Researcher: The target is ribonuclease VapC from Planctomycetota: MTRRYLLDSGPASDFLFKRKGVDQRVERIKRAGAKIGICIPVLGEILGGLEASASRVASLALARRYLGKLVCWPYDRAAAQEYGRIFAELKKRGRIIQQIDTQIAAIALTLGDCTVVSYDGGLAGVPGLTVENWS

The starting nanobody, numbered sequentially along its chain, is: QVQLVQSGGGLVQAGGSLRLSCAASVRIESIPIMGWYRQAPGKQRELVADILDDGETVYADSGKGRFTISRDNAKNTVYLQMNRLKPEDTAVYYCHAKDSEGFFGDAWGQGTQVTVSS

The predicted pose of the binder on its target:
């Protein structure tokens, strides 16, 4: 049983805007005793999208209210070391992915016992990473 | 896709009042943000007021103290009450909903003209 769920930007946005039942699934996971959240790089992506939206002020207010219900994991020194290992392995395989995806994978692997929730196929090739698609 | 149908608007003398209505094709309880925007000729579309699913409201300075946004879940409708109207309030007013489809999806009403004569 996975003890931690790390949401990529797509699922995190669906949580925030009550899409695809993600908000309800987050509550079930929390009641089951697992931790669920985002990470600092994902937070930056979310805030960038909200700052650019037509409903900027209201969207930021919504984020303040609902993102506080999620854990937000840091991108720290251990994650940076894991990032280096993942980047080198992917480069050797000719499969460099976006920097933010590598950071998400690095944070998840550093945490251990962590499933990344993502709609993007780019993460599936990272060795040792467990990924779920909740779409 | 959320469909938004607006009603209200028209011509009014300065100092008068209007109420704009916006009916949604889905239950508005499921829409986290709804609001009103306006666009005067030659200007960019600007916020008038937003209302969140918990009732929290955001108002632009231009209508603060004169305009009130509200939600009526039973009628599936969002309202903008506009009091003490000024000629500078003349614009096309648009209902907006944060669409539940896609990451930054928005739905817009068809627009309604508000004209305030001096």
């Amino acid at each position: 049983m996975t003890r931690r769920y790390l949401l990529d930007s797509g699922p995190a946005s669906d949580f925030l805007f009550k899409r695809k039942g993600v908000d309800q699934r987050v509550e079930r996971i929390k009641r089951a005793g697992a931790k669920i959240g985002i990470c600092i790089p994902v937070l930056g992506e979310i805030l960038g999208g909200l700052e650019a939206s037509a409903s900027r002020v209201a969207s930021l207010a919504l984020a303040r209210r609902y993102l506080g219900k999620l854990v937000c994991w840091p991108y720290d020194r251990a994650a940076a070391q894991e990032y280096g290992r993942i980047f080198a392995e992917l480069k050797k395989r000719g499969r460099i992915i976006q920097q933010i995806d590598t950071q998400i994978a690095a944070i998840a692997l550093t945490l251990g016992d962590c499933t990344v929730v993502s709609y993007d196929g780019g993460l599936a090739g990272v060795p040792g990473l467990t990924v779920e698609n909740w779409s | 896709q959320v469909q938004l149908v607006q009603s209200g608007g028209g011509l009014v003398q300065a100092g008068g009042s209007l109420r704009l209505s916006c009916a949604a094709s889905v239950r508005i309880e499921s829409i986290p943000i709804m609001g009103w925007y306006r666009q005067a000729p030659g200007k960019q579309r600007e916020l008038v007021a937003d209302i969140l699913d918990d009732g929290e409201t955001v108002y632009a300075d231009s209508g603060k103290g004169r305009f009130t946004i509200s939600r009526d879940n039973a009628k599936n409708t969002v309202y903008l009450q506009m009091n003490r109207l000024k000629p500078e309030d003349t614009a096309v007013y648009y209902c907006h909903a944060k669409d539940s489809e896609g990451f930054f999806g928005d739905a817009w009403g068809q627009g309604t003209q508000v004209t305030v004569s001096s």

Modeller: Every structure and binding outcome here is a prediction, with no measurement behind it.

Researcher: The first round puts leucine in place of the binder's Asp50 (CDR2) and alanine in place of Gly102 (CDR3). Asp50 rests against target Ala58, and Gly102's backbone hydrogen-bonds to target Arg19. This would impair recognition. True?

Modeller: True, predicted recognition is impaired. No reliable pose emerges, so either substitution could be responsible. The starting design remains the incumbent.

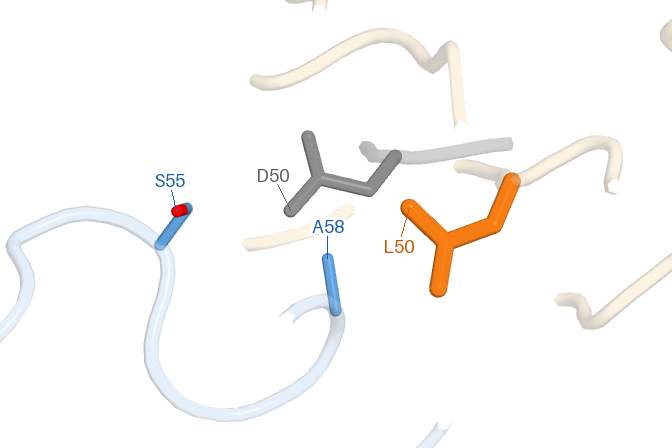
Leucine in place of Asp50 near target Ser55 and Ala58, with the old side chain gray, the new one orange and target residues blue. Throughout, dashed lines are the polar contacts of just the one model drawn; a bond that most other predictions lack is treated as absent in the text.

Researcher: Estimate the effect of phenylalanine in place of Asp106, a CDR3 residue that only grazes target Ala54.

Modeller: It likely improves binding, and becomes the incumbent. The ring lies against target Ala54 and Ser55, plausibly covering them better than a carboxylate can. Binder Tyr37 shifts its hydrogen bond from Ala54's backbone to Ser55's, binder Asp50 also bonds to Ser55, and binder Asp53 gains a salt bridge with target Arg65.

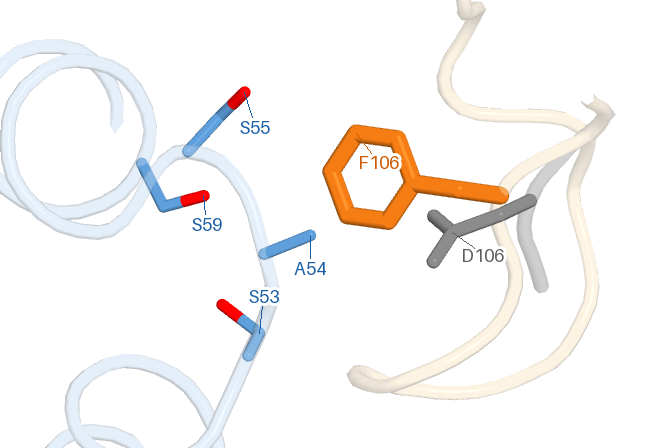
Phenylalanine in place of Asp106, with target Ala54 and Ser55.

Researcher: How is binding affected by asparagine in place of Val58 and tyrosine in place of Phe104? Val58, in CDR2, touches target Val57 and Ala58; Phe104, in CDR3, touches target Gly49, Ala52 and Ser53.

Modeller: Very negatively, the predictions say, with no dependable pose. Both substitutions add polar groups at nonpolar contacts, which may be costly, but their effects can't be separated.

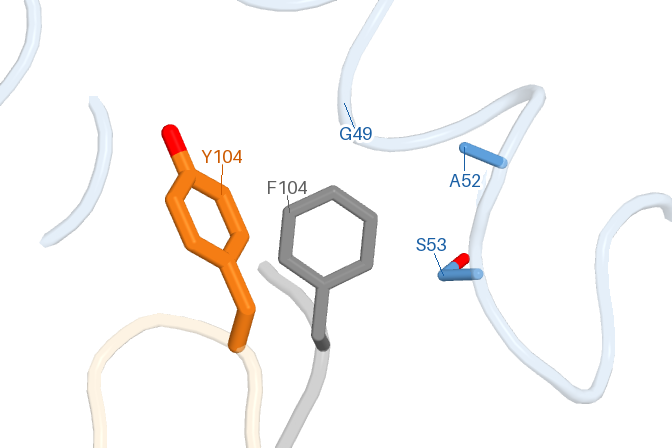
Tyrosine in place of Phe104, laid onto the earlier pose near target Gly49, Ala52 and Ser53.

Researcher: Would leucine in place of Phe103, with tyrosine in place of Phe106, hurt binding? Phe103 contacts target Ser13, Ile46, Gly49 and Leu50, while Phe106 covers target Ala54 and Ser55.

Modeller: No, likely no real effect, so the incumbent stays. Leu103 retains only Ile46 and Gly49. Tyr106 keeps its packing and adds hydrogen bonds to target Ser59 and the Ala54 backbone. Gains and losses may cancel.

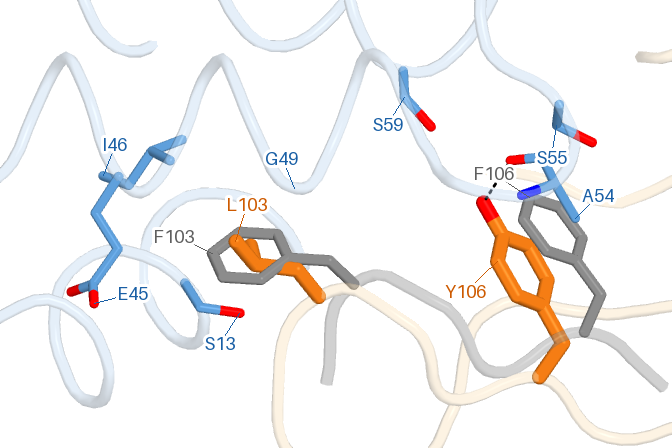
Leucine in place of Phe103 and tyrosine in place of Phe106, with target Ile46, Gly49, Ala54 and Ser59.

Researcher: Should serine in place of Glu101, with valine in place of Phe106, bind worse than the incumbent? Glu101, in CDR3, just brushes target Arg19, and Phe106 still covers target Ala54 and Ser55.

Modeller: No, it should bind about the same, and isn't kept. Ser101 stays marginal and Val106 hardly reaches Ala54, though binder Asp53 gains a hydrogen bond to target Tyr66, and binder Lys98 one to Ala54's backbone. Perhaps shedding Asp106 matters as much as adding a ring.

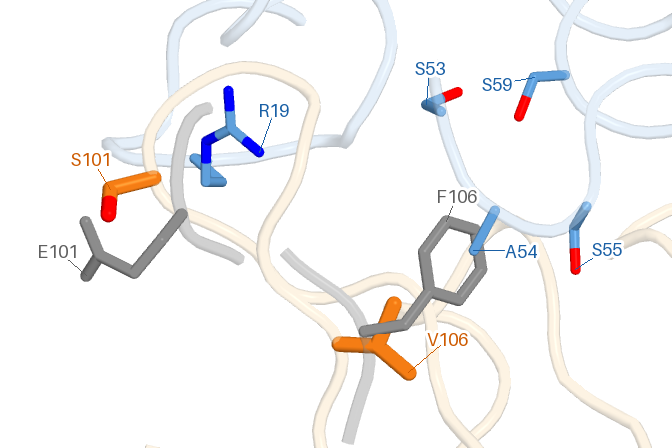
Valine in place of Phe106 and serine in place of Glu101, with target Arg19, Ala54 and Ser55.

Researcher: In CDR2, Leu52 nestles against target Ala58, Ala61 and Leu62, and Asp53 forms salt bridges with target Lys18 and Arg65. Phenylalanine in place of Leu52, with tryptophan in place of Asp53, would impair recognition. True?

Modeller: True, predicted recognition suffers badly, and no convincing pose remains. Lost charge pairing, crowding against the helix, or both could explain it.

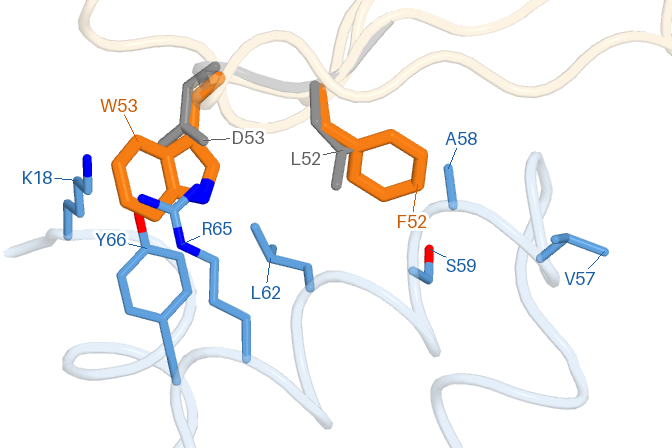
Phenylalanine in place of Leu52 and tryptophan in place of Asp53, laid onto the earlier pose near target Lys18, Leu62 and Arg65.

Researcher: Estimate the effect of tryptophan in place of Asp50, which hydrogen-bonds to target Ser55 and touches target Ala58.

Modeller: It likely impairs binding severely, leaving no trustworthy pose. This substitution comes alone, so position 50 is sensitive. Together with the leucine variant, it suggests a need for a compact polar side chain there.

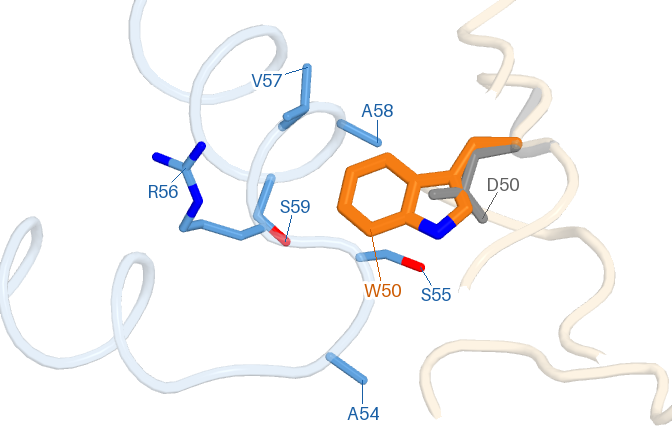
Tryptophan in place of Asp50, laid onto the earlier pose near target Ser55 and Ala58.

Researcher: How is binding affected by histidine in place of Ile33, which sits in CDR1 against target Ala58 and Ser59?

Modeller: Very negatively, as modelled, and the pose becomes uncertain. A flat, polar ring probably fits this helix face less well than an aliphatic side chain.

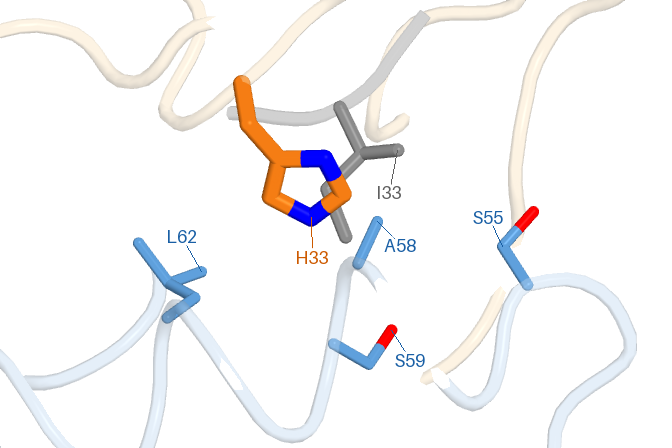
Histidine in place of Ile33, with target Ala58, Ser59 and Leu62.

Researcher: Would proline in place of Lys98, with tyrosine in place of Phe103, hurt? Lys98, in CDR3, touches target Phe17 and lies near the likewise positive target Arg19. Phe103 contacts target Ser13, Ile46, Gly49 and Leu50.

Modeller: No, it should help greatly, and this becomes the incumbent. Pro98 keeps the Phe17 contact without the charge. Tyr103 moves to target Ser9 and Gly10, its backbone bonding to Arg19, while binder Phe104 gains Ser13. Reduced repulsion and a rearranged loop may both contribute, but neither substitution is isolated.

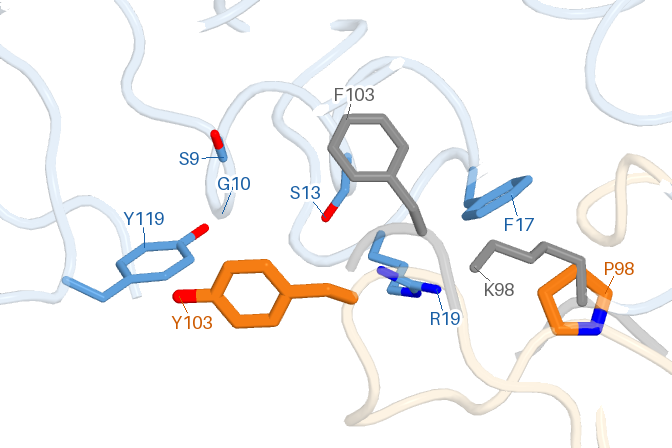
Tyrosine in place of Phe103 and proline in place of Lys98, with the old binder laid onto the new pose near target Ser9, Gly10, Phe17 and Arg19.

Researcher: Should leucine in place of Ile33, with tyrosine in place of Ser100, bind worse? Ile33 now touches target Ala58, Ser59 and Leu62; Ser100, in CDR3, skims target Arg19.

Modeller: No, predicted binding is about level, so the incumbent stands. Leu33 trades Leu62 for target Ser55, consistent with an aliphatic preference here. Tyr100 leans on target Arg19 and Lys20 without a net benefit.

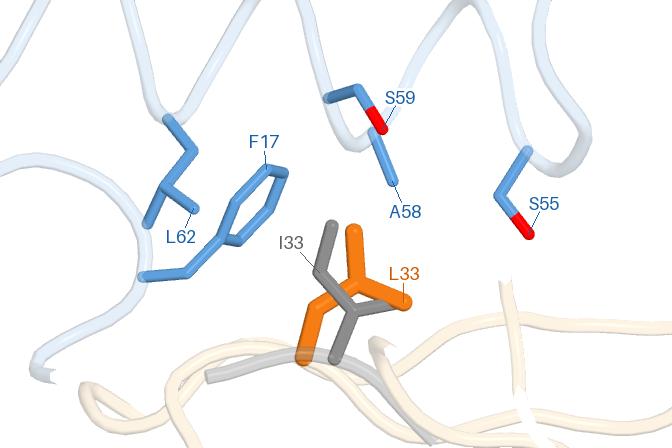
Leucine in place of Ile33, with target Ser55, Ala58, Ser59 and Leu62.

Researcher: Glu56, in CDR2, forms a salt bridge with target Arg65, and Ser100 still skims target Arg19. Serine in place of Glu56, with aspartate in place of Ser100, would impair recognition. True?

Modeller: Not true; predicted recognition improves, giving a new incumbent. Ser56 makes no lasting contact and Asp100 hardly meets Arg19. Binder Leu52 regains target Leu62, and binder Asp53 engages target Tyr66. Negative charge near Arg19 might help, but the contacts don't clearly explain the gain.

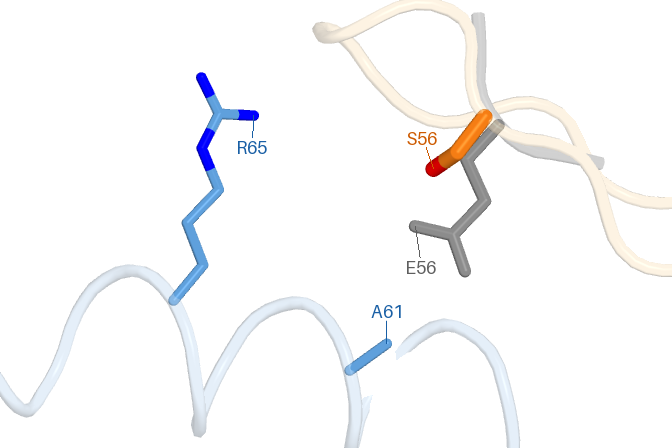
Serine in place of Glu56, with target Ala61 and Arg65.

Researcher: Estimate the effect of glutamate in place of Asp50 and leucine in place of Phe104. Asp50 holds target Ser55 and Ala58; Phe104 now spans target Ser13, Phe17, Ile46, Gly49 and Leu50.

Modeller: It likely impairs binding severely. Yet Glu50 keeps the same contacts, and Leu104 loses only Ile46. Among other shifts, binder His96 loses its hydrogen bond to Ser55. A longer acid or a less complete hydrophobic fit could be responsible, though these modest changes don't explain so large a drop.

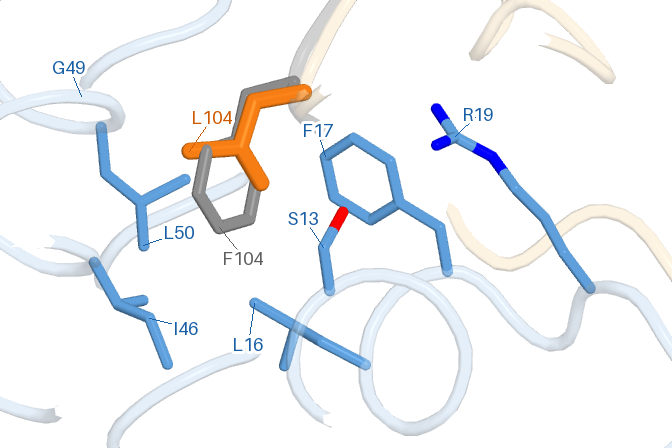
Leucine in place of Phe104, with target Phe17, Ile46, Gly49 and Leu50.

Researcher: How is binding affected by arginine in place of Tyr103? The tyrosine lies on target Ser9 and Gly10, with backbone hydrogen bonds to target Ser13 and Arg19.

Modeller: It isn't, really, in the predictions, and tyrosine stays. Arg103 keeps the packing and the backbone bond to Arg19, so a ring seems unnecessary. Binder Gly102 gains a backbone bond to Arg19, perhaps offsetting the loss of binder Asp99's salt bridge with it.

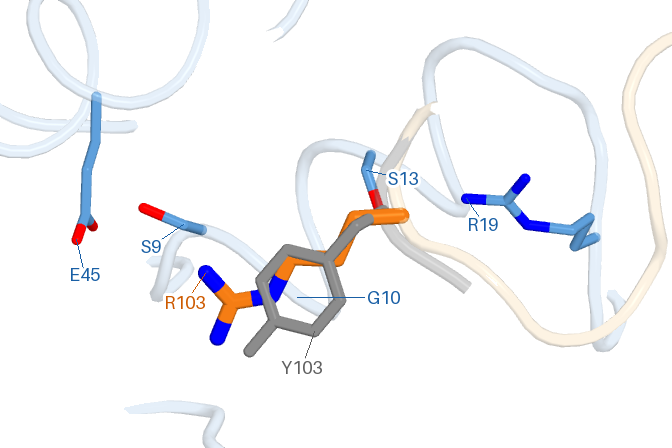
Arginine in place of Tyr103, with target Ser9, Gly10 and Arg19.

Researcher: Would that same arginine in place of Tyr103 hurt alongside aspartate in place of Ser30, a CDR1 residue that grazes target Lys18?

Modeller: No, likely no real effect, and the incumbent holds. Arg103 behaves as before, and Asp30 seems too peripheral to form a salt bridge with Lys18.

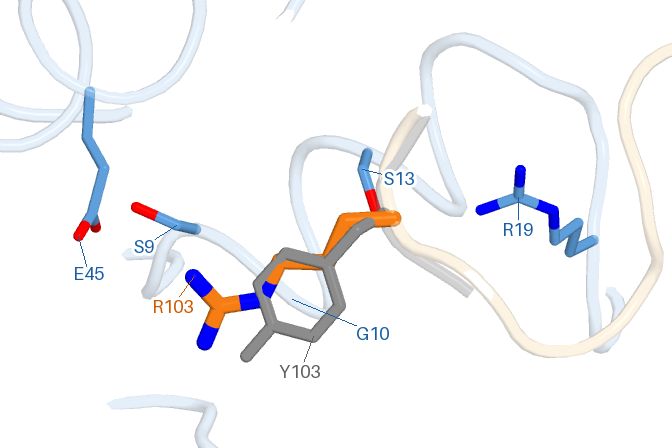
Arginine in place of Tyr103, with target Ser9, Gly10, Ser13 and Arg19.

Researcher: Should arginine in place of both Tyr103 and Glu101 bind worse? Tyr103 sits as before, and Glu101 now has no stable target contact.

Modeller: No, it should bind about the same, and isn't kept. Arg103 also packs against target Ser13, while Arg101 stays clear of the target, which probably explains why the charge reversal is tolerated.

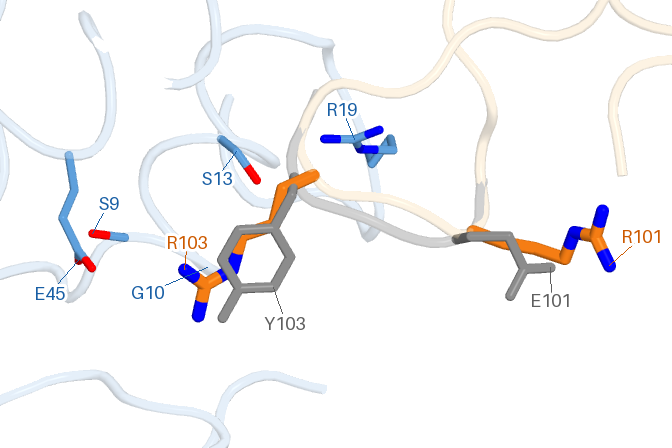
Arginine in place of Tyr103 and Glu101, with target Ser9, Gly10, Ser13 and Arg19.

Researcher: Which design is best overall?

Modeller: The incumbent, carrying Ser56, Pro98, Asp100, Tyr103 and Phe106. It has a confidently modelled interface and is predicted to bind far better than the start: QVQLVQSGGGLVQAGGSLRLSCAASVRIESIPIMGWYRQAPGKQRELVADILDDGSTVYADSGKGRFTISRDNAKNTVYLQMNRLKPEDTAVYYCHAPDDEGYFGFAWGQGTQVTVSS

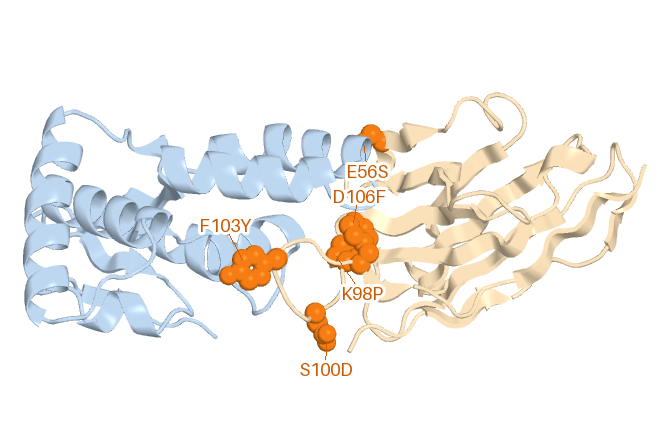
The final complex, with the target pale blue, the binder pale orange and the substituted side chains as orange spheres.

Researcher: What does this target want from a binder?

Modeller: The predictions favor aliphatic side chains at binder positions 33, 52 and 58, against the target helix bearing Val57, Ala58 and Leu62. They favor Phe104 in the patch around target Phe17, Ile46 and Leu50, with uncharged residues at 98 and 106, although the evidence for 52, 58, 98 and 104 comes from paired substitutions.

On the polar side, they favor a short aspartate at 50, which joins binder Tyr37 and His96 in bonding to target Ser55. Binder Asp53, Asp54 and Asp99 complement the target's Lys18, Arg65 and Arg19. Position 103 accepts tyrosine or arginine, and 30 and 101 appear permissive. The changes to avoid are bulk at 50, histidine at 33, large aromatics at 52 and 53 together, and probably any substitute for Phe104.